Sequence substitutions in a minibinder against ribosomal RNA large subunit methyltransferase H

The target was an archaeal ribosomal RNA large subunit methyltransferase H.

Target sequence: MISILSIGSNKMFKPQELEYLARINRFIRAEVVEIKEDKSQREEEVIRKEGMALLAKIKDKKFFALDPKGITLSTESFAQLIRGRNDLIFVIGGANGLSEDVKKRAEKIISLSAMTFTHEIARVLILEQIYRALTIQKGMKYHK

Starting binder sequence: SASEEELEEELDELFPPFRDRFFEVVEKGASGSSSPESKQKVQRRLTELSREYRASLAEARARH

Predicted structure:
């Protein structure tokens, strides 16, 4: 099973997210779990509370954290990273990014692009990367 | 029903052209300037593509 834990909703790109999920679910069970954005006035408090909410959901499970300063992986390297895994968790922060506690707990911190994108775009990017990785593992052409 | 299958096939075929255009913009942006203006232009273009895709889905559903 593949789970994407993400702070906030994906209003702008929800149809694309749903279509990717439908296509990925042809290979493996996959879902996006949305965690509510924190409403605190101070950025540091938002980051801290959102980090606590993510870790409470993850508990003791292993996960990959998405961060602009993470290791950028090729499609092939990403496919190898997730190969043979029965349960995968990817974590995406809100507008202010992930707390240090989340990043320290992560099995690996990865980046999907040299360009920093919003968290809504990041959700589409991770789903594309997962889909490409699954097609590589099945020896299929990506164009579907 | 046959009508439902035709709609689902039409909806399914709308996605690959959108996906290809979307990731062309993403890849072109990643290979270019990292300036704030360049990032805004990429994000604006991705938003426009998303709106076009939504409109295509709505139009297809309205025909059925």
């Amino acid at each position: 099973m593949i789970s994407i834990l993400s702070i906030g909703s994906n209003k702008m790109f929800k149809p694309q997210e749903l279509e990717y999920l439908a296509r990925i679910n042809r290979f493996i069970r996959a879902e996006v779990v949305e965690i509510k954005e924190d409403k605190s006035q101070r950025e540091e408090e938002v980051i801290r509370k959102e980090g606590m909410a993510l870790l409470a959901k993850i508990k003791d499970k292993k996960f990959f954290a998405l961060d602009p300063k993470g290791i950028t992986l090729s499609t092939e390297s990403f496919a190898q990273l997730i190969r043979g895994r029965n349960d995968l968790i990817f974590v995406i922060g809100g507008a202010n990014g992930l707390s240090e506690d989340v990043k320290k707990r992560a099995e690996k911190i990865i980046s999907l692009s040299a360009m920093t994108f919003t968290h809504e775009i990041a959700r589409v990017l991770i789903l594309e990367q997962i889909y490409r990785a699954l097609t590589i593992q099945k020896g299929m052409k990506y164009h579907k | 029903s046959a009508s439902e299958e035709e709609l689902e096939e039409e909806l399914d075929e709308l996605f690959p052209p959108f996906r290809d255009r979307f990731f062309e913009v993403v890849e072109k942006g990643a290979s270019g300037s990292s300036s704030p203006e360049s990032k805004q232009k990429v994000q604006r273009r991705l938003t426009e593509l998303s709106r076009e895709y939504r409109a295509s889905l709505a139009e297809a559903r309205a025909r059925h």

All structures and all effects of substitutions described here were inferred from computational predictions, and none was measured.

(1) F15Y and F18M together probably impaired binding. In the starting design, which served as the first reference, both positions lay on the binder's first helix: Phe15 rested against target Glu19, Tyr20 and Arg23, and Phe18 against target Gln16. The variant could not be placed reliably on the target, so its contacts were unknown. Either the added hydroxyl at position 15 or the loss of the flat ring at position 18 could have been responsible.

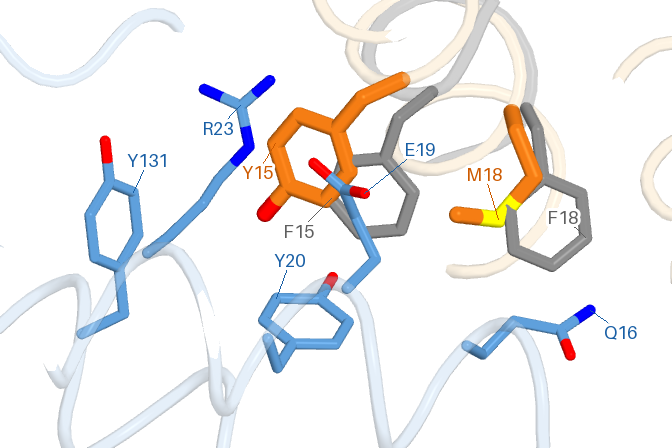
The F15Y and F18M substitutions near target Gln16, Glu19, Tyr20 and Arg23, with old side chains in gray, new ones in orange and target residues in blue. Only one of the repeated predictions is pictured each time, with dashes for its possible hydrogen bonds; the text counts only contacts that most of the models share.

(2) Against the reference, the F15I and L46Y variant lost heavily on predicted affinity. Leu46, on the binder's second helix, had lain against target Phe13 and Ile121. Tyrosine brought a larger, partly polar group to this hydrophobic spot, while isoleucine replaced the ring at position 15 with a branched chain less suited to a helix. No dependable complex emerged, and the two effects could not be separated.

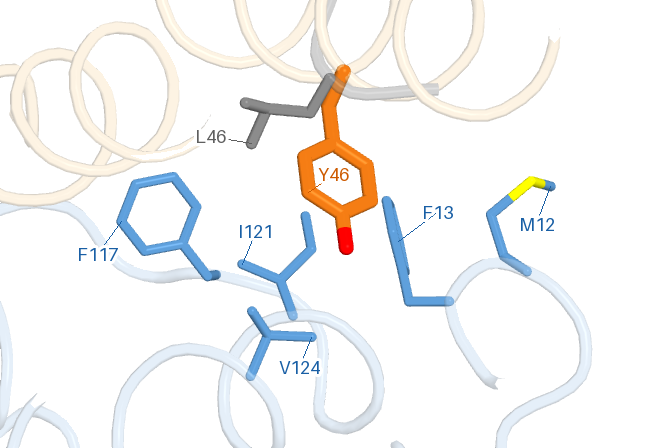
L46Y, overlaid on the reference pose, near target Phe13, Phe117 and Ile121.

(3) Comparing D12R and R19V with the reference gave a large advantage in predicted binding to the reference. On the first helix, binder Asp12 had formed salt bridges with target Arg23 and Arg26, while binder Arg19 had contacted target Tyr20 and Tyr142 and hydrogen-bonded to the backbone of target His143. The variant's position was uncertain, but an arginine at position 12 would face like charges, and valine would lack the reach and hydrogen-bond donors of Arg19.

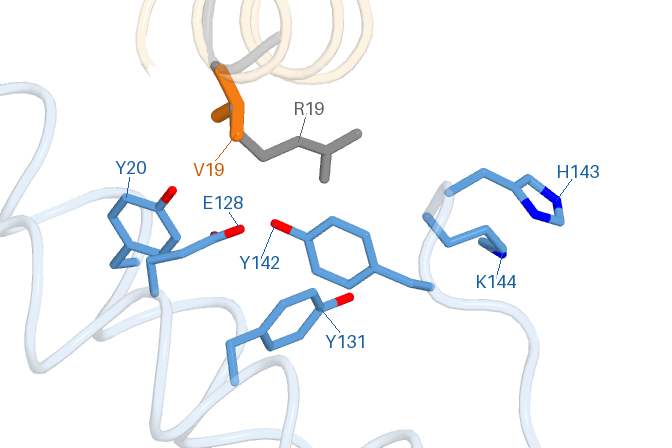
R19V, overlaid on the reference pose, near target Tyr20, Tyr142 and His143.

(4) R19N alone probably impaired binding severely. The prediction did not settle on a bound arrangement, but here the loss could be assigned to one position. Asparagine can donate hydrogen bonds, yet it is short and uncharged. Polarity alone was therefore apparently insufficient, and arginine's length, its charge or both seemed necessary near target Tyr142 and His143.

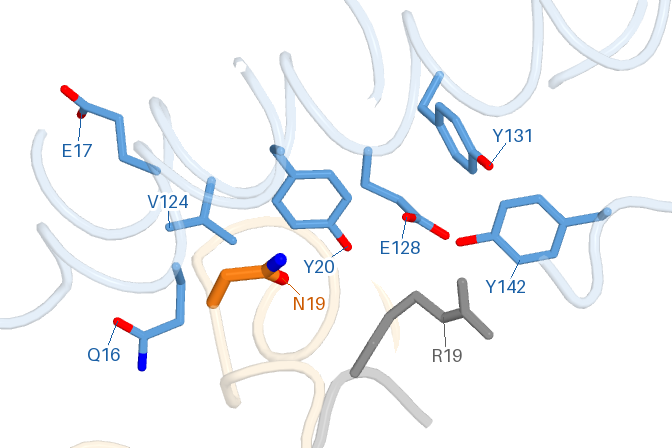
R19N, overlaid on the reference pose, near target Tyr20, Glu128 and Tyr142.

(5) The F22M and T47I variant lost to the reference on predicted affinity. Binder Phe22, on the first helix, had met target Phe13 and Val124, and binder Thr47, on the second, had met target Met12. Both replacements were hydrophobic, yet the binding mode became unclear. A flexible methionine may have fitted less well than the rigid ring, although a cost from isoleucine could not be excluded.

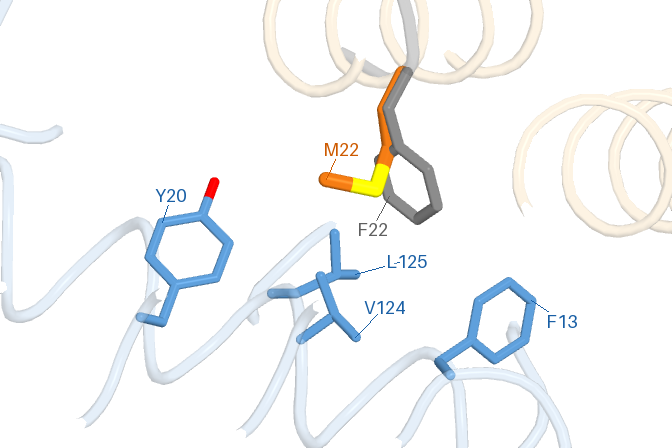
F22M, overlaid on the reference pose, near target Phe13, Val124 and Leu125.

(6) With R19L, K39N and S50R combined, the predicted advantage lay firmly with the reference. On the second helix, binder Lys39 had touched target Met115. Binder Ser50 had sat against target Phe13, with hydrogen bonds to target Gln16 and the backbone of target Met12, a close fit that arginine would probably crowd. The variant had no trustworthy placement, and removing Arg19 might by itself have explained the loss, as in design 4.

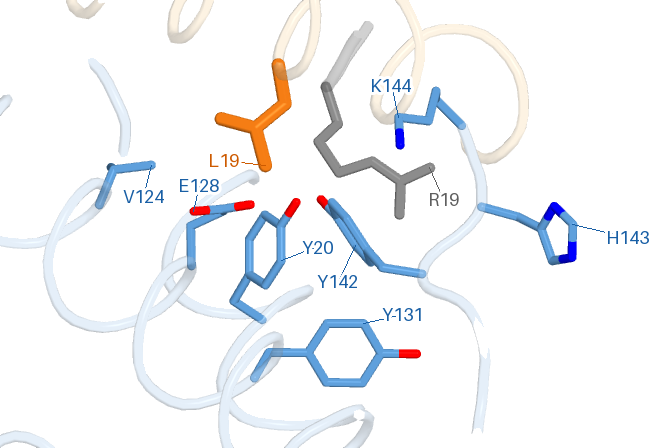
R19L near target Tyr20, Glu128, Tyr142 and His143.

(7) F15Y, F23L and E27Q, all on the first helix, probably weakened binding greatly. Binder Phe23 had covered target Val124, Leu125 and Glu128, whereas binder Glu27 had made no lasting contact. The new interface could not be resolved. Tyrosine at position 15 had also featured in design 1, which cast suspicion on it, but a poor fit of the branched leucine at position 23 was also plausible.

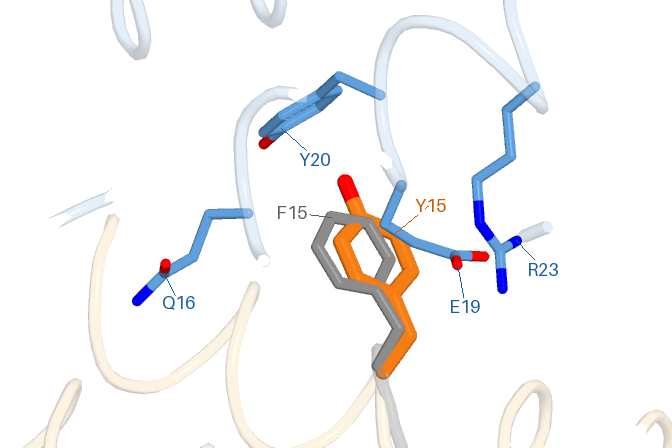
F15Y, overlaid on the reference pose, near target Glu19, Tyr20 and Arg23.

(8) Set against the reference, the F15L variant lost on predicted affinity. Leucine stayed against target Tyr20 and Arg23 but no longer reached target Glu19. Elsewhere, binder Glu8 gained a salt bridge with target Arg26, binder Asp12 settled against target Arg23, and binder Arg19 hydrogen-bonded to the backbone of target Tyr142. These gains did not compensate, suggesting that the broad phenyl ring suited this stretch of target helix better than an aliphatic chain.

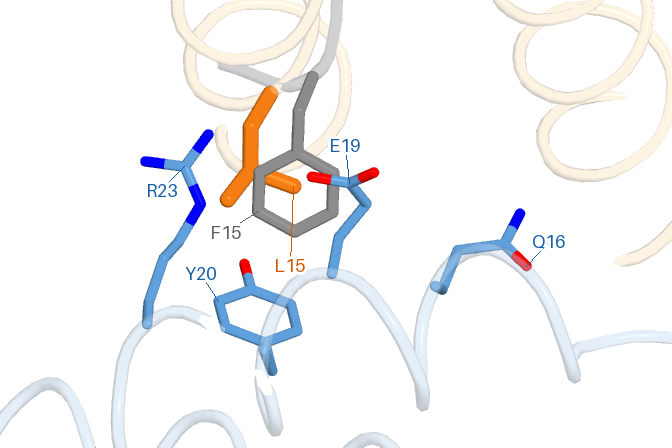
F15L near target Glu19, Tyr20 and Arg23.

(9) For Q43D, L46F and R54Q, predicted binding favored the reference by a wide margin. All lay on the second helix, where binder Gln43 had hydrogen-bonded to the backbone of target Thr118 and touched target Ile121. Binder Arg54 had bonded to the backbone of target Lys11 and Met12 and leaned on target Pro15. No reliable pose was obtained. The shorter side chains may have broken these bonds, or a ring at position 46 may have been too bulky, as suspected in design 2.

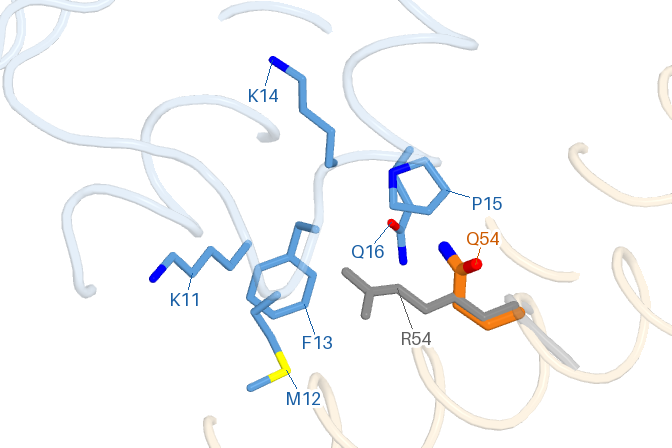
R54Q, overlaid on the reference pose, near target Lys11, Met12 and Pro15.

(10) D12E probably made little difference to binding. Glutamate kept the salt bridge with target Arg26 and the backbone hydrogen bond to target Arg23. It lost the salt bridge with Arg23 but also escaped the nearby negative charge of target Glu19, and these changes may have offset each other. The reference retained Asp12.

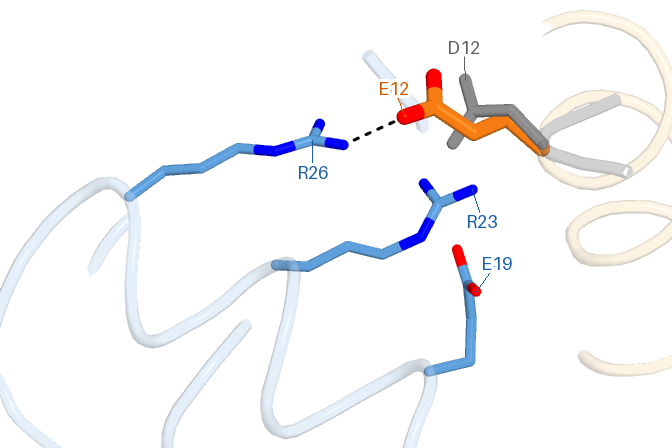
D12E near target Glu19, Arg23 and Arg26.

(11) The E27P and R54A variant fell far behind the reference on predicted affinity. Its placement was unreliable, and either substitution offered an explanation. Although binder Glu27 made no stable contact, proline could have distorted the first helix. Alanine at position 54 could not supply the hydrogen bonds that arginine had made to the backbone of target Lys11 and Met12.

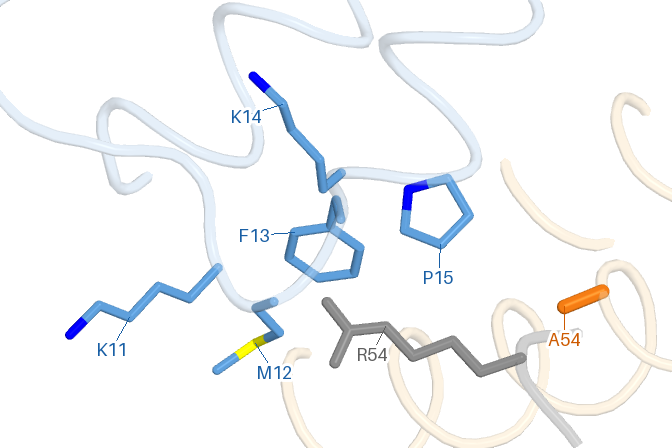
R54A near target Lys11, Met12 and Pro15.

(12) Weighing S1G and T47E against the reference gave the advantage in predicted binding to the variant. The binder's first residue made no sustained contact before or after. Glu47 kept threonine's contact with target Met12 and also reached target Phe13, presumably through its longer aliphatic stem, and no salt bridge appeared. T47E was thus the likelier contributor, although it was not tested alone. This variant became the reference.

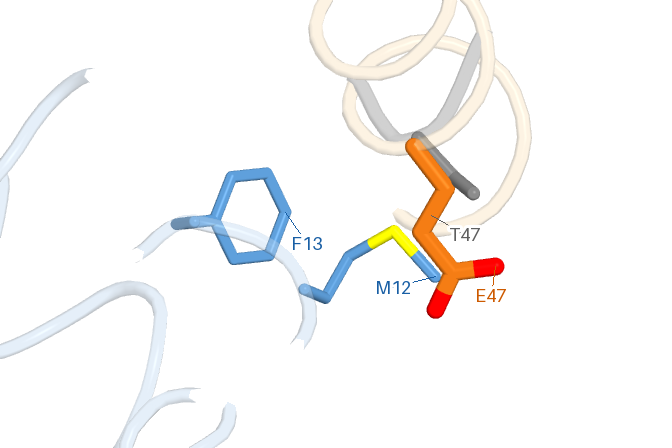
T47E near target Met12 and Phe13.

(13) F22W probably impaired binding. Tryptophan kept the contacts with target Phe13 and Val124 and extended to target Gln16 and Ile121. However, binder Ser50 lost its hydrogen bond to the backbone of target Met12, and binder Tyr53 parted from target Gln16. The larger ring appeared to gain its contacts at the expense of the second helix, and Phe22 was kept.

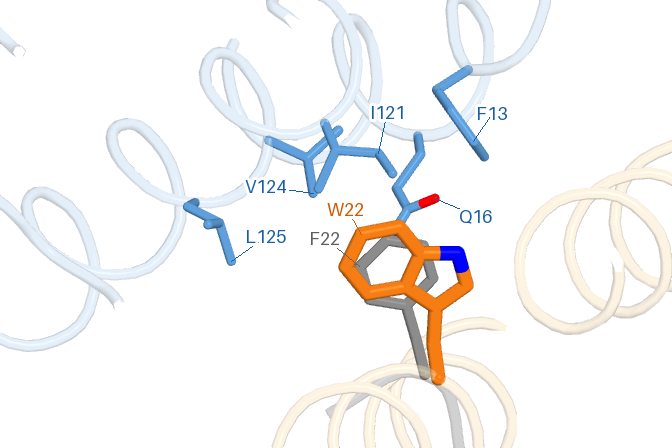
F22W near target Phe13, Gln16, Ile121 and Val124.

(14) Against the reference, the F23M variant won on predicted affinity. Methionine lay against target Leu125 and Glu128, just as phenylalanine had in the current reference, so the contacts did not explain the gain. A slender, flexible chain may have fitted this surface better than a ring or the branched leucine of design 7. Met23 was carried forward.

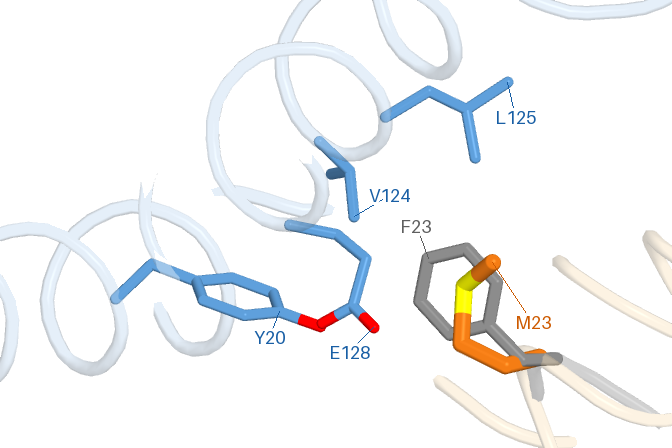
F23M near target Val124, Leu125 and Glu128.

(15) With F18W, A30I and L46A together, the advantage in predicted binding went to the variant. Binder Trp18 kept the contact with target Gln16 and added target Tyr20. On the first helix, Ala30 had only grazed target Ser113, Ala114 and Met115, whereas Ile30 sat against target Ser113 and Phe117. Binder Ala46 gave up leucine's contacts with target Phe117 and Ile121, keeping target Phe13. Binder Phe22 exchanged target Phe13 for Leu125, and binder Arg19 gained a salt bridge with target Glu128 while approaching the like-charged target Arg132. Less bulk at position 46 may have let the enlarged first helix settle differently, but no substitution could be credited individually. All three entered the reference.

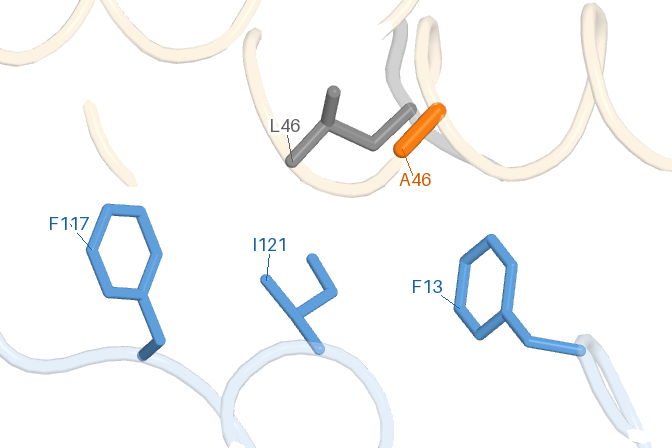
L46A near target Phe13, Phe117 and Ile121.

(16) S33G probably left binding essentially unchanged. The position lay in the loop between the binder's helices, and both serine and glycine merely brushed target Met115. The hydroxyl evidently contributed little, and the reference kept Ser33.

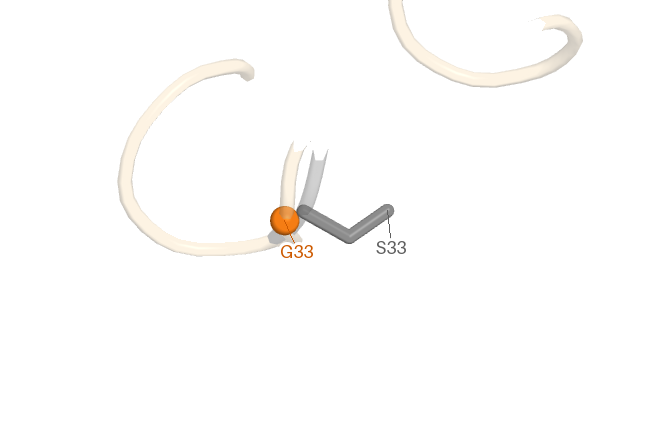
S33G, with no target residue close enough to be drawn.

(17) Relative to the reference, the D12N and S38I variant lost heavily on predicted affinity. Binder Asn12 kept the backbone hydrogen bond to target Arg23 and removed the repulsion from target Glu19. On the second helix, Ile38 lacked even serine's slight contact with target Met115. Binder Phe22 regained target Phe13, but binder Arg19 moved away from target Arg132 and lost its salt bridge with target Glu128. That loss may have mattered, as may neutralizing position 12 near the target's arginines, although Asp12 formed no salt bridge in this reference. The contacts did not fully account for so large a drop.

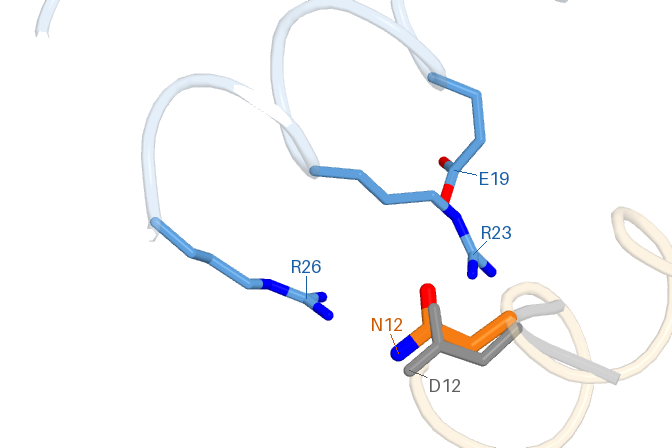
D12N near target Glu19, Arg23 and Arg26.

(18) For F15D, I30Y and Q43I, the reference held a large advantage in predicted binding. The variant could not be positioned with any certainty. Aspartate replaced the ring at binder position 15 with a negative charge near target Glu19, tyrosine may have crowded target Ser113 and Phe117, and isoleucine could not reproduce the hydrogen bond from binder Gln43 to target Thr118. Any of these could have contributed.

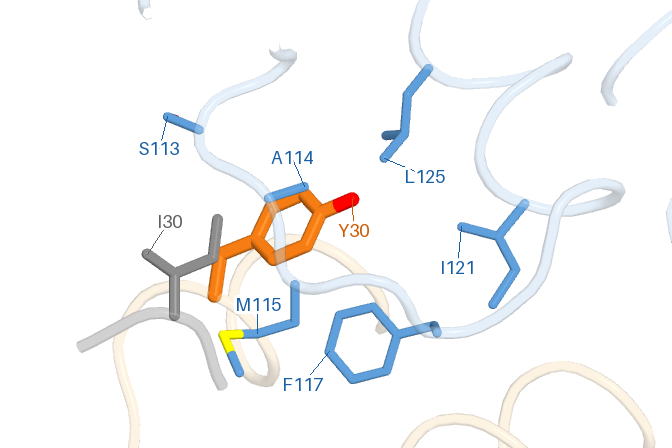
I30Y near target Ser113, Met115 and Phe117.

(19) W18S, G29W and S50M together probably impaired binding severely, and no credible complex was obtained. Serine removed the binder ring that had covered target Gln16 and Tyr20. Tryptophan added great bulk on the first helix where Gly29 had skimmed target Met115. Methionine could not replace the hydrogen bonds of the binder's Ser50 hydroxyl and, like arginine in design 6, may have been too large. Their separate costs remained unknown.

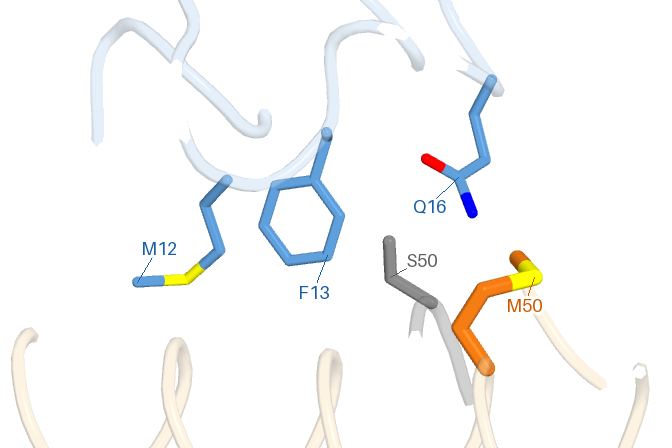
S50M near target Met12, Phe13 and Gln16.

The best design overall was design 15, which carried S1G, F18W, F23M, A30I, L46A and T47E. Its complex was modelled with confidence, and its predicted binding was far better than that of the starting design.

Final binder sequence: GASEEELEEELDELFPPWRDRFMEVVEKGISGSSSPESKQKVQRRAEELSREYRASLAEARARH

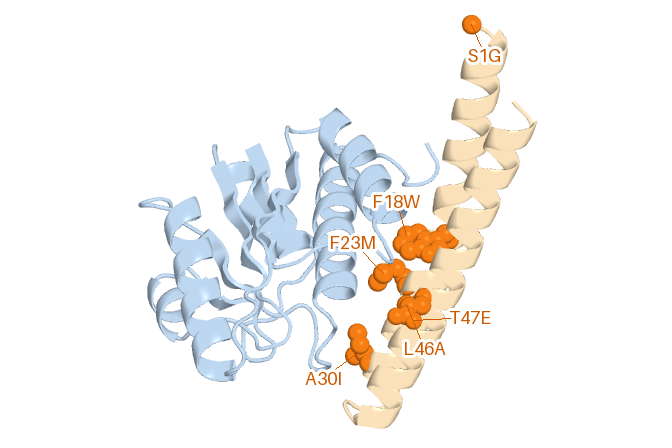
The whole final complex, with the target in pale blue, the binder in pale orange and the side chains that differ from the start as orange spheres.

On the binder's first helix, the predictions favored closely fitted hydrophobic side chains: phenylalanine at position 15 against target Glu19, Tyr20 and Arg23, phenylalanine at 22 against target Val124 and Leu125, and methionine at 23 against target Leu125 and Glu128. Binder Val26 and Ile30 continued this surface over target Phe117, and binder Trp18 covered target Gln16 and Tyr20, although Trp18 and Ile30 were supported only in combination. The predictions also favored arginine at position 19, reaching target Glu128 and Tyr142, and more tentatively an acidic residue at 12, near target Arg23 and Arg26.

On the second helix, the predictions favored small residues facing target Phe13, namely Ala46 and Ser50, with Glu47 beside target Met12. They also favored hydrogen-bond donors: Gln43 for target Thr118, Ser50 for target Met12 and Gln16, and Arg54 for the backbone of target Lys11 and Met12. These preferences rested on combined substitutions, while the contacts of binder Lys39 with target Thr116, Val42 with target Met115, and Tyr53 with target Pro15 and Gln16 were never tested individually. The clearest changes to avoid, each predicted to weaken binding on its own, were asparagine at position 19, leucine at 15 and tryptophan at 22. With less certainty, the predictions also argued against bulky residues at 46 and 50 and against removing the donors at 43 and 54.